# Side-chain replacements in a nanobody against an Actinomycetota glutaredoxin domain-containing protein

Target, the glutaredoxin domain-containing protein: MSAVEIEFYWRPGCGFCSALHRPLAASGLPVREINIWDDPAGAARVREIADGTETVPTVVVGERTFVNPSWAEVEAAYKAETA

Starting nanobody and first template, numbered sequentially: QVQLQESGGGLVQPGGSLRLSCAASGRSISGYAMGWFRQAPGKGREFVASIRSFYDSTDYTDSVKGRFTISRDNAKNTMYLQMNNLKPEDTATYYCARALSYRGLRSPDAYKHWGQGTQVTVSS

The two are predicted to dock like this:
């Protein structure tokens, strides 16, 4: 069984984060919800992905990384990792 | 592997208070949803409360709303359950758990890692 978890990087006050979180939470898929204002390692991870910025939402699914993706992109990535 | 250890249970009179702790080791609880369940003899595990990492969003079973408060301290890798105005029907073994699946956090099936339990007895 794959141990793939969706990594969802967010911060308080991020409207796009809330918009993506709704379908993500409803999906029931395994997720870790990382608040980059409270997690310096998470903030550093986002800077690696987002060209030095702390742009959120940022999502990681296995080796795939996304800055401000749609739910469809995240769902497709998860299915590809677990196929 | 994550190991969860509950503490803070005991014998208390009706109307009293207890604070349960769920200390995690081996792995962090940061970013994961966590839950409290309870089990009385001869019954299944019943949902008590859950907390998500996203905005610390909480959920409670109806019978404990207004009396119990779930919280977390990620720096201490610990989750808590503050139980006020305890009643005899709250008597049970209380378990903490870390979620794997976010579908139905009220269901034990959403949780893969469980503590060993702490006994709470509410009796005169």
């Amino acid at each position: 069984m794959s141990a793939v978890e969706i990594e969802f990087y967010w911060r308080p006050g991020c409207g796009f984060c809330s918009a993506l979180h709704r379908p993500l939470a409803a999906s029931g898929l395994p997720v870790r919800e990382i608040n980059i204002w409270d997690d310096p390692a998470g903030a550093a991870r986002v800077r690696e992905i987002a060209d030095g910025t702390e742009t959120v939402p940022t999502v990681v699914v296995g080796e795939r990384t996304f800055v401000n993706p749609s739910w469809a992109e995240v769902e497709a990535a998860y299915k590809a990792e677990t196929a | 592997q994550v190991q969860l250890q509950e503490s803070g249970g005991g014998l208390v009179q009706p109307g009293g208070s207890l604070r349960l702790s769920c200390a995690a080791s081996g792995r962090s609880i940061s970013g994961y949803a966590m839950g409290w369940f309870r089990q009385a003899p001869g019954k299944g595990r019943e949902f008590v409360a859950s907390i998500r990492s996203f905005y610390d969003s909480t959920d409670y079973t109806d019978s404990v709303k207004g009396r119990f408060t779930i919280s977390r301290d990620n720096a201490k890798n610990t989750m808590y359950l503050q139980m006020n105005n305890l009643k005899p029907e709250d008597t049970a073994t209380y378990y903490c758990a870390r979620a794997l699946s976010y579908r139905g956090l009220r269901s034990p099936d959403a949780y893969k890692h469980w503590g060993q339990g702490t006994q709470v007895t509410v009796s005169s």

All structures and binding outcomes here are computer predictions, not measurements.

## Round 1: p.Phe54Ile, p.Tyr55Phe, p.Ser101Arg

Problem: What follows from altering two CDR2 aromatics and adding arginine to CDR3?

Solution: Computed binding drops sharply, leaving no reliable pose. In the template, Phe54 nestles against target Phe8, Trp10, Ser18 and His21, Tyr55 hydrogen-bonds to target Gly13, and Ser101 grazes target Gly28. Losing a ring, losing a hydroxyl or adding charged bulk could each contribute.

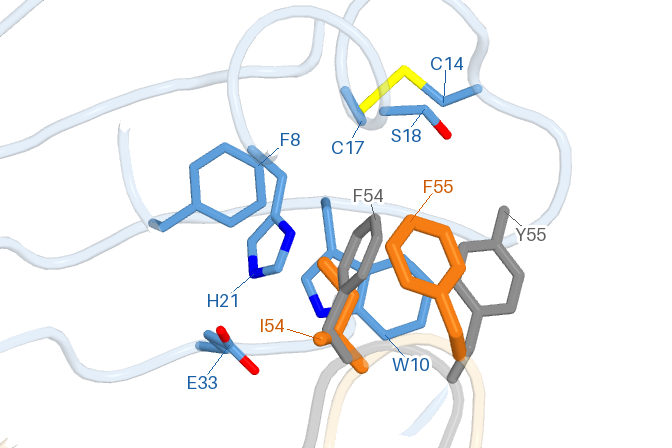
Replacements p.Phe54Ile and p.Tyr55Phe near target Phe8, Trp10 and His21, with old side chains gray, new ones orange and target residues blue. Throughout, dashed lines are the polar contacts of just the one model drawn; the discussion ignores those that don't recur across predictions.

## Round 2: p.Tyr32Ile, p.Ser53Tyr, p.Tyr55His

Problem: Can CDR1 and CDR2 give up two tyrosines and gain one elsewhere?

Solution: Predicted binding is much weaker, with no dependable placement. Template Tyr32 lies against target Glu5 and Arg32, hydrogen-bonding to Glu5, which isoleucine's side chain cannot do. Ser53's bond to the target Glu33 backbone and Tyr55's to Gly13 are also at stake.

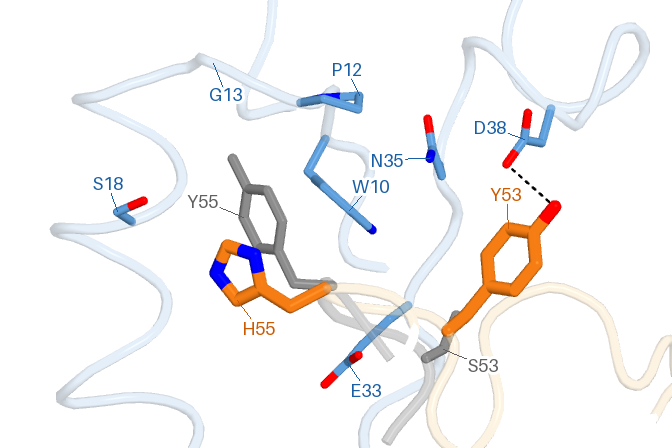
Replacements p.Tyr55His and p.Ser53Tyr near target Trp10, Gly13 and Glu33.

## Round 3: p.Tyr55Phe

Problem: Does this CDR2 tyrosine need its hydroxyl?

Solution: Removing it is predicted to be damaging, and the pose becomes uncertain. Tyr55 rests on target Trp10 and Pro12 while bonding to the Gly13 backbone. Phenylalanine retains the ring, so that hydrogen bond probably matters.

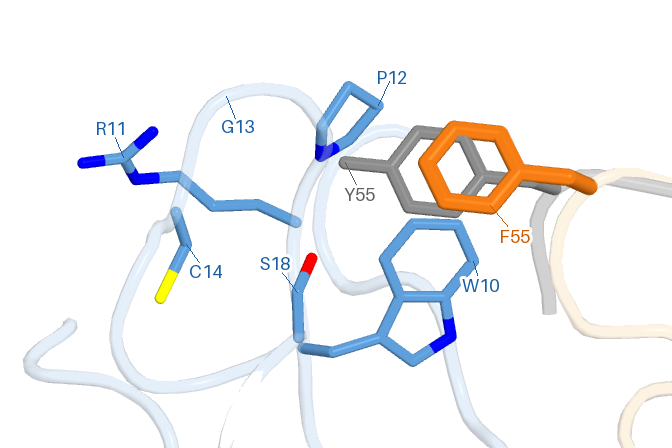
Replacement p.Tyr55Phe near target Trp10, Pro12 and Gly13.

## Round 4: p.Leu100Ile

Problem: What does moving a methyl branch in CDR3 do?

Solution: The predicted effect is neutral, and the template stays. Leu100 only brushes target Pro30 and Val31, while Ile100 meets target Met1. Exchanging such peripheral hydrophobic contacts seems to matter little.

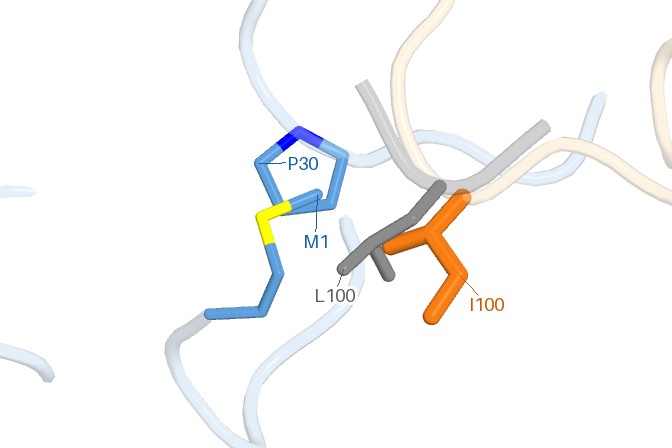
Replacement p.Leu100Ile near target Met1 and Pro30.

## Round 5: p.Ser53Ala, p.Phe54Tyr, p.Arg103Asn

Problem: What if CDR2 trades one hydroxyl for another while CDR3 loses a charge?

Solution: Computed binding goes up greatly, making this the template. Arg103 simply leaned on target Gly28; Asn103 also hydrogen-bonds to the backbone of target Ala25 and Ala26, a job suited to its short amide. Ala53 gives up serine's bond to target Glu33. Tyr54 keeps target Phe8, Trp10 and His21 but loses Ser18. Unchanged Tyr102 gains a hydrogen bond to target His21 and contact with Gly28. No single replacement can claim the credit.

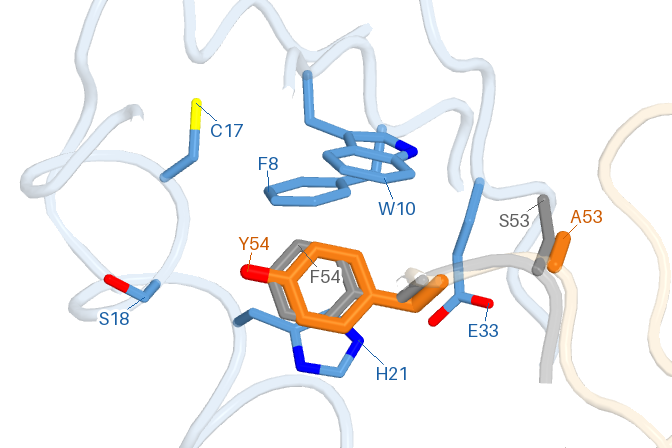
Replacements p.Phe54Tyr and p.Ser53Ala near target Phe8, Trp10, His21 and Glu33.

## Round 6: p.Ala53Tyr

Problem: Can this CDR2 position hold a large ring?

Solution: The predicted effect is strongly negative, and no convincing pose remains. Ala53 lightly touches target Trp10 and Glu33. Tyrosine probably cannot fit there, which may also bear on round 2.

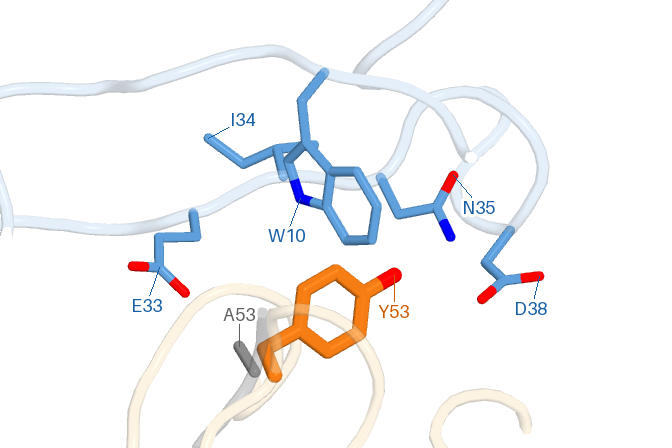
Replacement p.Ala53Tyr near target Trp10 and Glu33.

## Round 7: p.Arg52Lys

Problem: Does the choice of basic residue matter here in CDR2?

Solution: Lysine is predicted to be tolerated, without displacing the template. Arg52 initially formed a salt bridge with target Glu33 and a hydrogen bond to His21, but now neither it nor lysine holds a lasting contact. Tyr102 loses touch with target Gly28 at no evident cost.

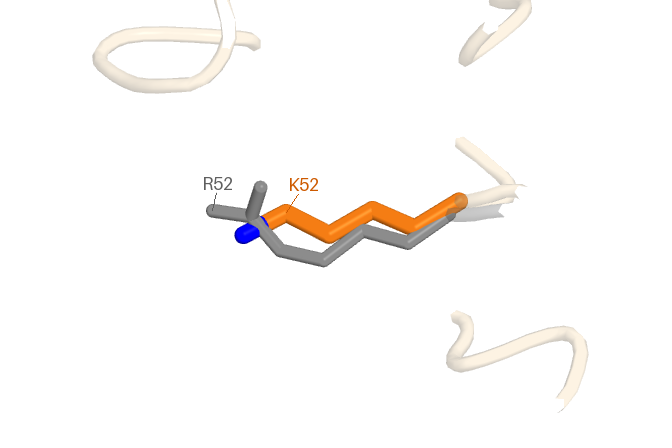
Replacement p.Arg52Lys, with no target residue close enough to draw.

## Round 8: p.Ser101Thr

Problem: What does one extra methyl in CDR3 bring?

Solution: Predicted binding is stronger, and Thr101 enters the template. Serine had no stable contact; threonine skims target Gly28 and Val31, while Tyr102 and Asn103 stop pressing on Gly28. These contacts hardly explain the gain, though threonine's branching might steady the loop.

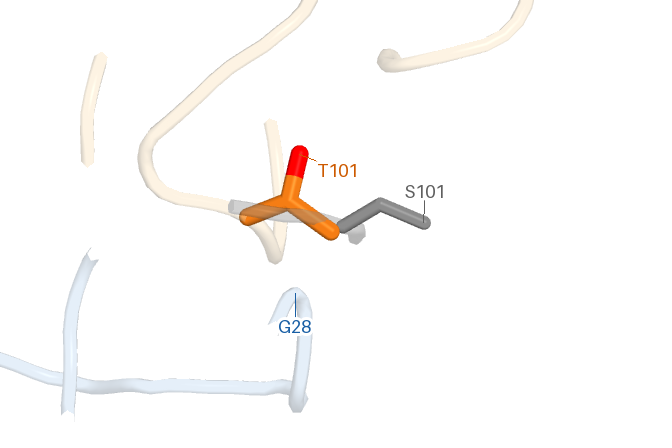
Replacement p.Ser101Thr near target Gly28.

## Round 9: p.Gly31Lys, p.Tyr102Trp, p.Asn103Ala

Problem: How do a CDR1 lysine, a larger CDR3 ring and a trimmed neighbour fare?

Solution: Computed binding goes down steeply, and the nanobody docks differently. Gly31 paired backbones with target Glu33, Tyr102 covered target His21, Ala25 and Glu33, and Asn103 bonded to Ala25. Now Lys31 reaches target Glu63, Trp102 meets Phe66, Val67 and Glu73, and Ala103 touches Asn68. Added bulk and the missing amide may disfavor the original site.

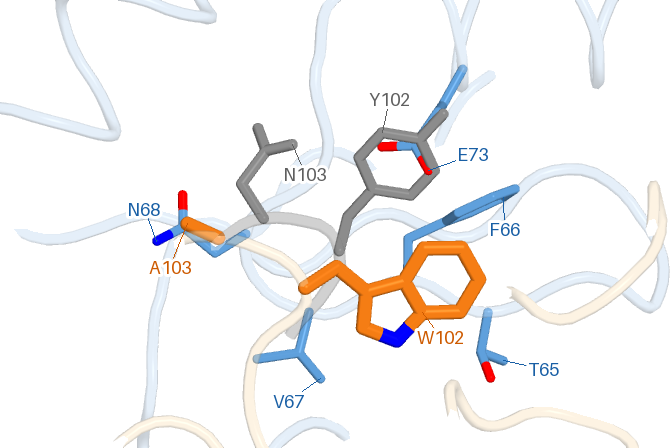
Replacements p.Tyr102Trp and p.Asn103Ala near target Phe66, Val67 and Asn68, with the old binder laid onto the new pose.

## Round 10: p.Ala53Asp, p.Leu100Asp, p.Tyr102Gly

Problem: What happens with two new acids and a glycine across CDR2 and CDR3?

Solution: The trio is predicted to be very damaging and yields no trustworthy pose. Ala53 sits against target Glu33, which would likely repel aspartate. Leu100, backbone-bonded to target Val31 in this template, loses its hydrophobic character, and Gly102 has no ring to cover target His21 and Ala25.

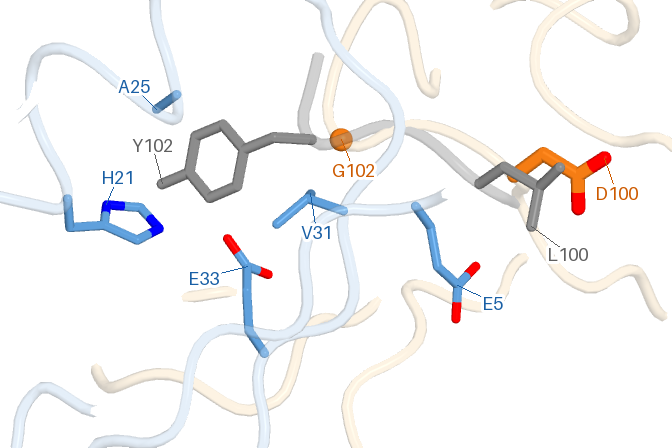
Replacements p.Tyr102Gly and p.Leu100Asp near target His21, Ala25 and Val31, with the variant laid onto the earlier pose.

## Round 11: p.Arg27Glu, p.Ser28Arg, p.Ser30Thr

Problem: What comes of rearranging CDR1's charges and adding a methyl?

Solution: The combination is predicted to be advantageous and becomes the template. Arg27 stood near the similarly charged target Arg32; Glu27 makes no persistent contact but plausibly relieves that repulsion. Arg28, like serine, only grazes Arg32. Thr30 keeps the backbone bond to Arg32 and rests against target Asp39 instead of hydrogen-bonding to it. Their separate contributions are unknown.

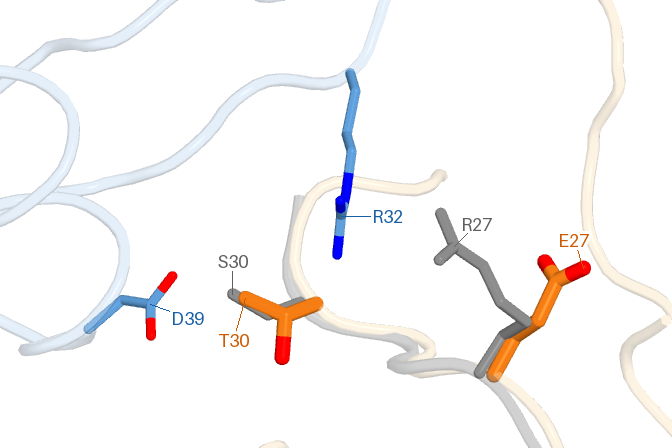
Replacements p.Ser30Thr and p.Arg27Glu near target Arg32 and Asp39.

## Round 12: p.Thr30Ser, p.Ala53Ser, p.Tyr54Phe

Problem: What if three CDR1 and CDR2 positions revert to their starting residues?

Solution: Predicted binding is far weaker. Ser30 regains its bond to target Asp39, Ser53 and Phe54 keep their predecessors' contacts, and Asn103 loses its bond to target Ala25. Such modest shifts do not readily explain the drop.

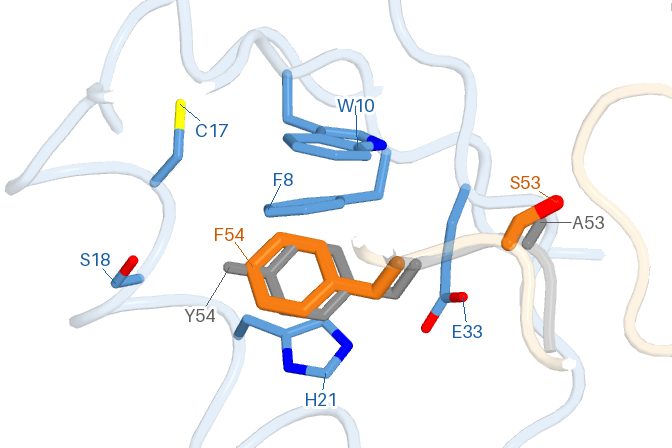
Replacements p.Tyr54Phe and p.Ala53Ser near target Trp10, His21 and Glu33.

## Round 13: p.Arg28Leu, p.Tyr55Leu, p.Tyr102Phe

Problem: Does a more hydrophobic residue in each CDR help?

Solution: Computed binding falls a long way. Leu28 stays marginal, but Leu55 retains only target Trp10, losing Pro12 and Gly13. Phe102 holds target Val31 and Glu33 but releases His21 and Ala25. Thr30 leaves target Asp39, Asn103 switches from target Ala25 to Ala26, and Tyr54 gains a bond to the target Ser18 backbone. The lost tyrosine contacts are plausible causes.

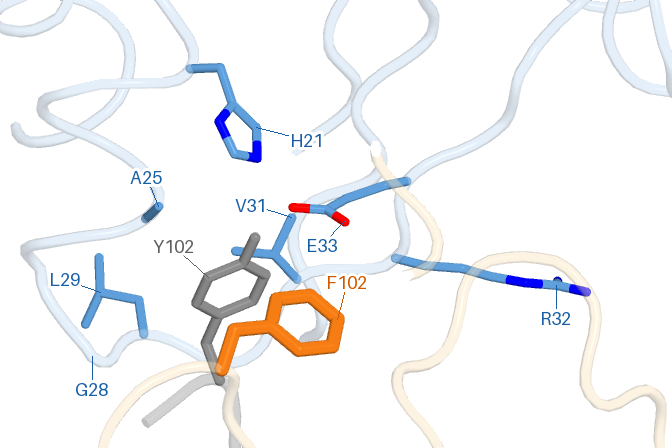
Replacement p.Tyr102Phe near target His21, Ala25, Val31 and Glu33.

## Round 14: p.Thr30Ser, p.Tyr54Phe, p.Asn103Ser

Problem: How does a slightly smaller residue in each CDR perform?

Solution: The predicted effect is heavily negative. Ser103, perhaps too short, merely brushes target Ala25, Ala26 and Gly28 without asparagine's hydrogen bond. Ser30 loses target Asp39 and Ala53 loses target Glu33, although Thr101 settles against Gly28. Phe54 keeps tyrosine's contacts.

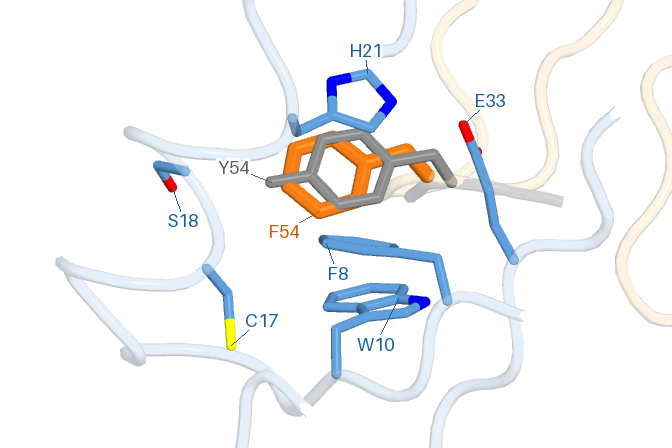
Replacement p.Tyr54Phe near target Phe8, Trp10 and His21.

## Round 15: p.Gly31Ser, p.Tyr54Phe, p.Leu100Ile

Problem: What do three conservative replacements, one per CDR, add up to?

Solution: Predicted binding weakens greatly. Ser31 adds a hydrogen bond to target Arg32, but Thr30 loses both Arg32 and Asp39. Phe54 adds target Ser18, Ile100 remains peripheral, and Asn103 shifts from target Ala25 to Ala26. Rounds 12, 14 and 15 share p.Tyr54Phe, suggesting that the hydroxyl matters, though it is never tested alone and makes no hydrogen bond to the target in the template.

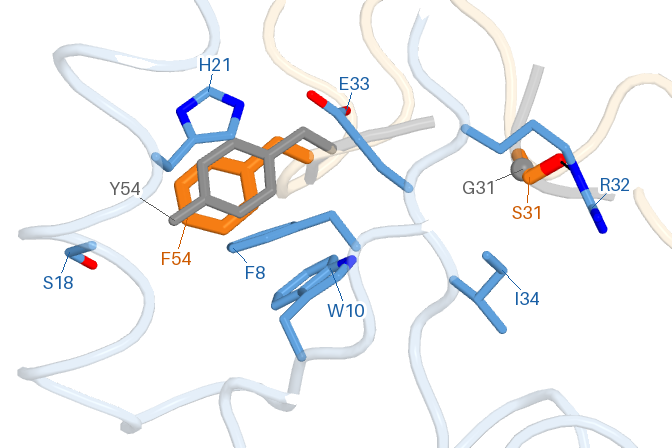
Replacements p.Tyr54Phe and p.Gly31Ser near target Trp10, His21, Arg32 and Glu33.

## Round 16: p.Thr30Ser, p.Tyr54Ser, p.Tyr55Gly

Problem: Can CDR2 shed both tyrosines while CDR1 loses a methyl?

Solution: Computed binding goes down drastically, without a credible pose. Thr30's contact with target Asp39 is at risk, but the likelier cause is stripping away the rings covering target Phe8, Trp10, Pro12 and His21.

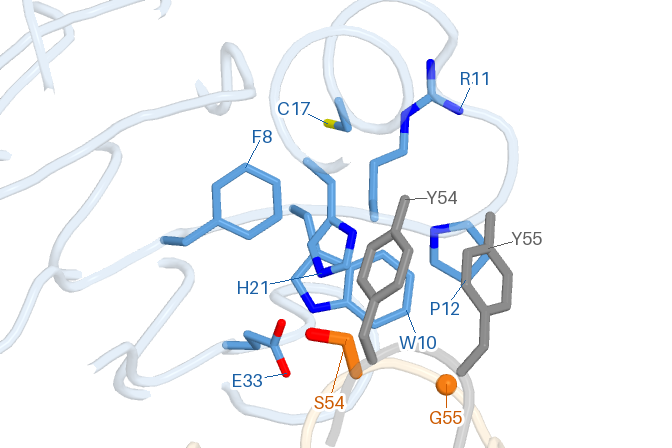
Replacements p.Tyr54Ser and p.Tyr55Gly near target Phe8, Trp10 and Pro12, with the variant laid onto the earlier pose.

## Round 17: p.Thr30Tyr, p.Tyr54Asn, p.Tyr102Leu

Problem: What if CDR1 gains a ring while CDR2 and CDR3 each lose one?

Solution: This is predicted to be severely damaging, and placement is uncertain. Tyr30 may crowd target Arg32 and Asp39, where threonine fits. Asn54 and Leu102 remove both rings that touch target His21.

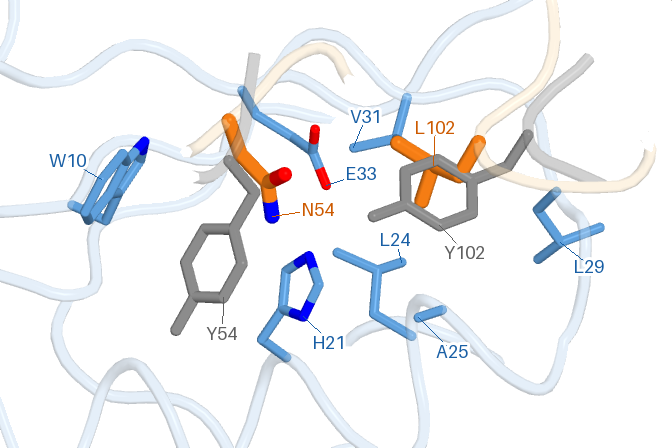
Replacements p.Tyr54Asn and p.Tyr102Leu near target Trp10, His21 and Ala25, with the variant laid onto the earlier pose.

## The final design and the target's preferences

The round 11 template is best overall, with a confidently modelled interface and far stronger predicted binding than the start. It carries p.Arg27Glu, p.Ser28Arg, p.Ser30Thr, p.Ser53Ala, p.Phe54Tyr, p.Ser101Thr and p.Arg103Asn.

Final sequence: QVQLQESGGGLVQPGGSLRLSCAASGERITGYAMGWFRQAPGKGREFVASIRAYYDSTDYTDSVKGRFTISRDNAKNTMYLQMNNLKPEDTATYYCARALTYNGLRSPDAYKHWGQGTQVTVSS

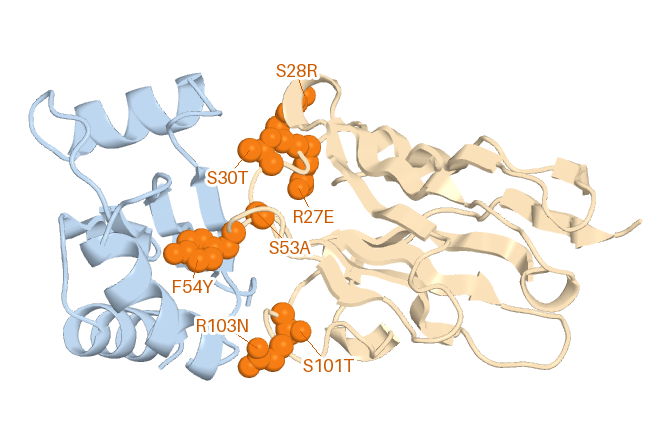
The final complex, with the target pale blue, the binder pale orange and side chains that differ from the start as orange spheres.

The predictions favor tyrosines at binder positions 54, over target Phe8, Trp10 and His21; 55, with its hydroxyl reaching target Gly13; 102, across target His21, Ala25, Val31 and Glu33; and 32, beside target Glu5 and Arg32. Of these, only Tyr55 is tested alone.

They also favor compact residues: Thr30 and Gly31, backbone-bonded to target Arg32 and Glu33, Ala53 against Glu33, Thr101 in CDR3, and Asn103 offering its amide to the target Ala25 backbone. Binder positions 52 and 100 accept conservative replacements.

The predictions argue against bulk at binder position 53 and losing Tyr55's hydroxyl. More tentatively, they disfavor replacing the other interface tyrosines, arginine at position 27 near target Arg32, and an acid facing target Glu33.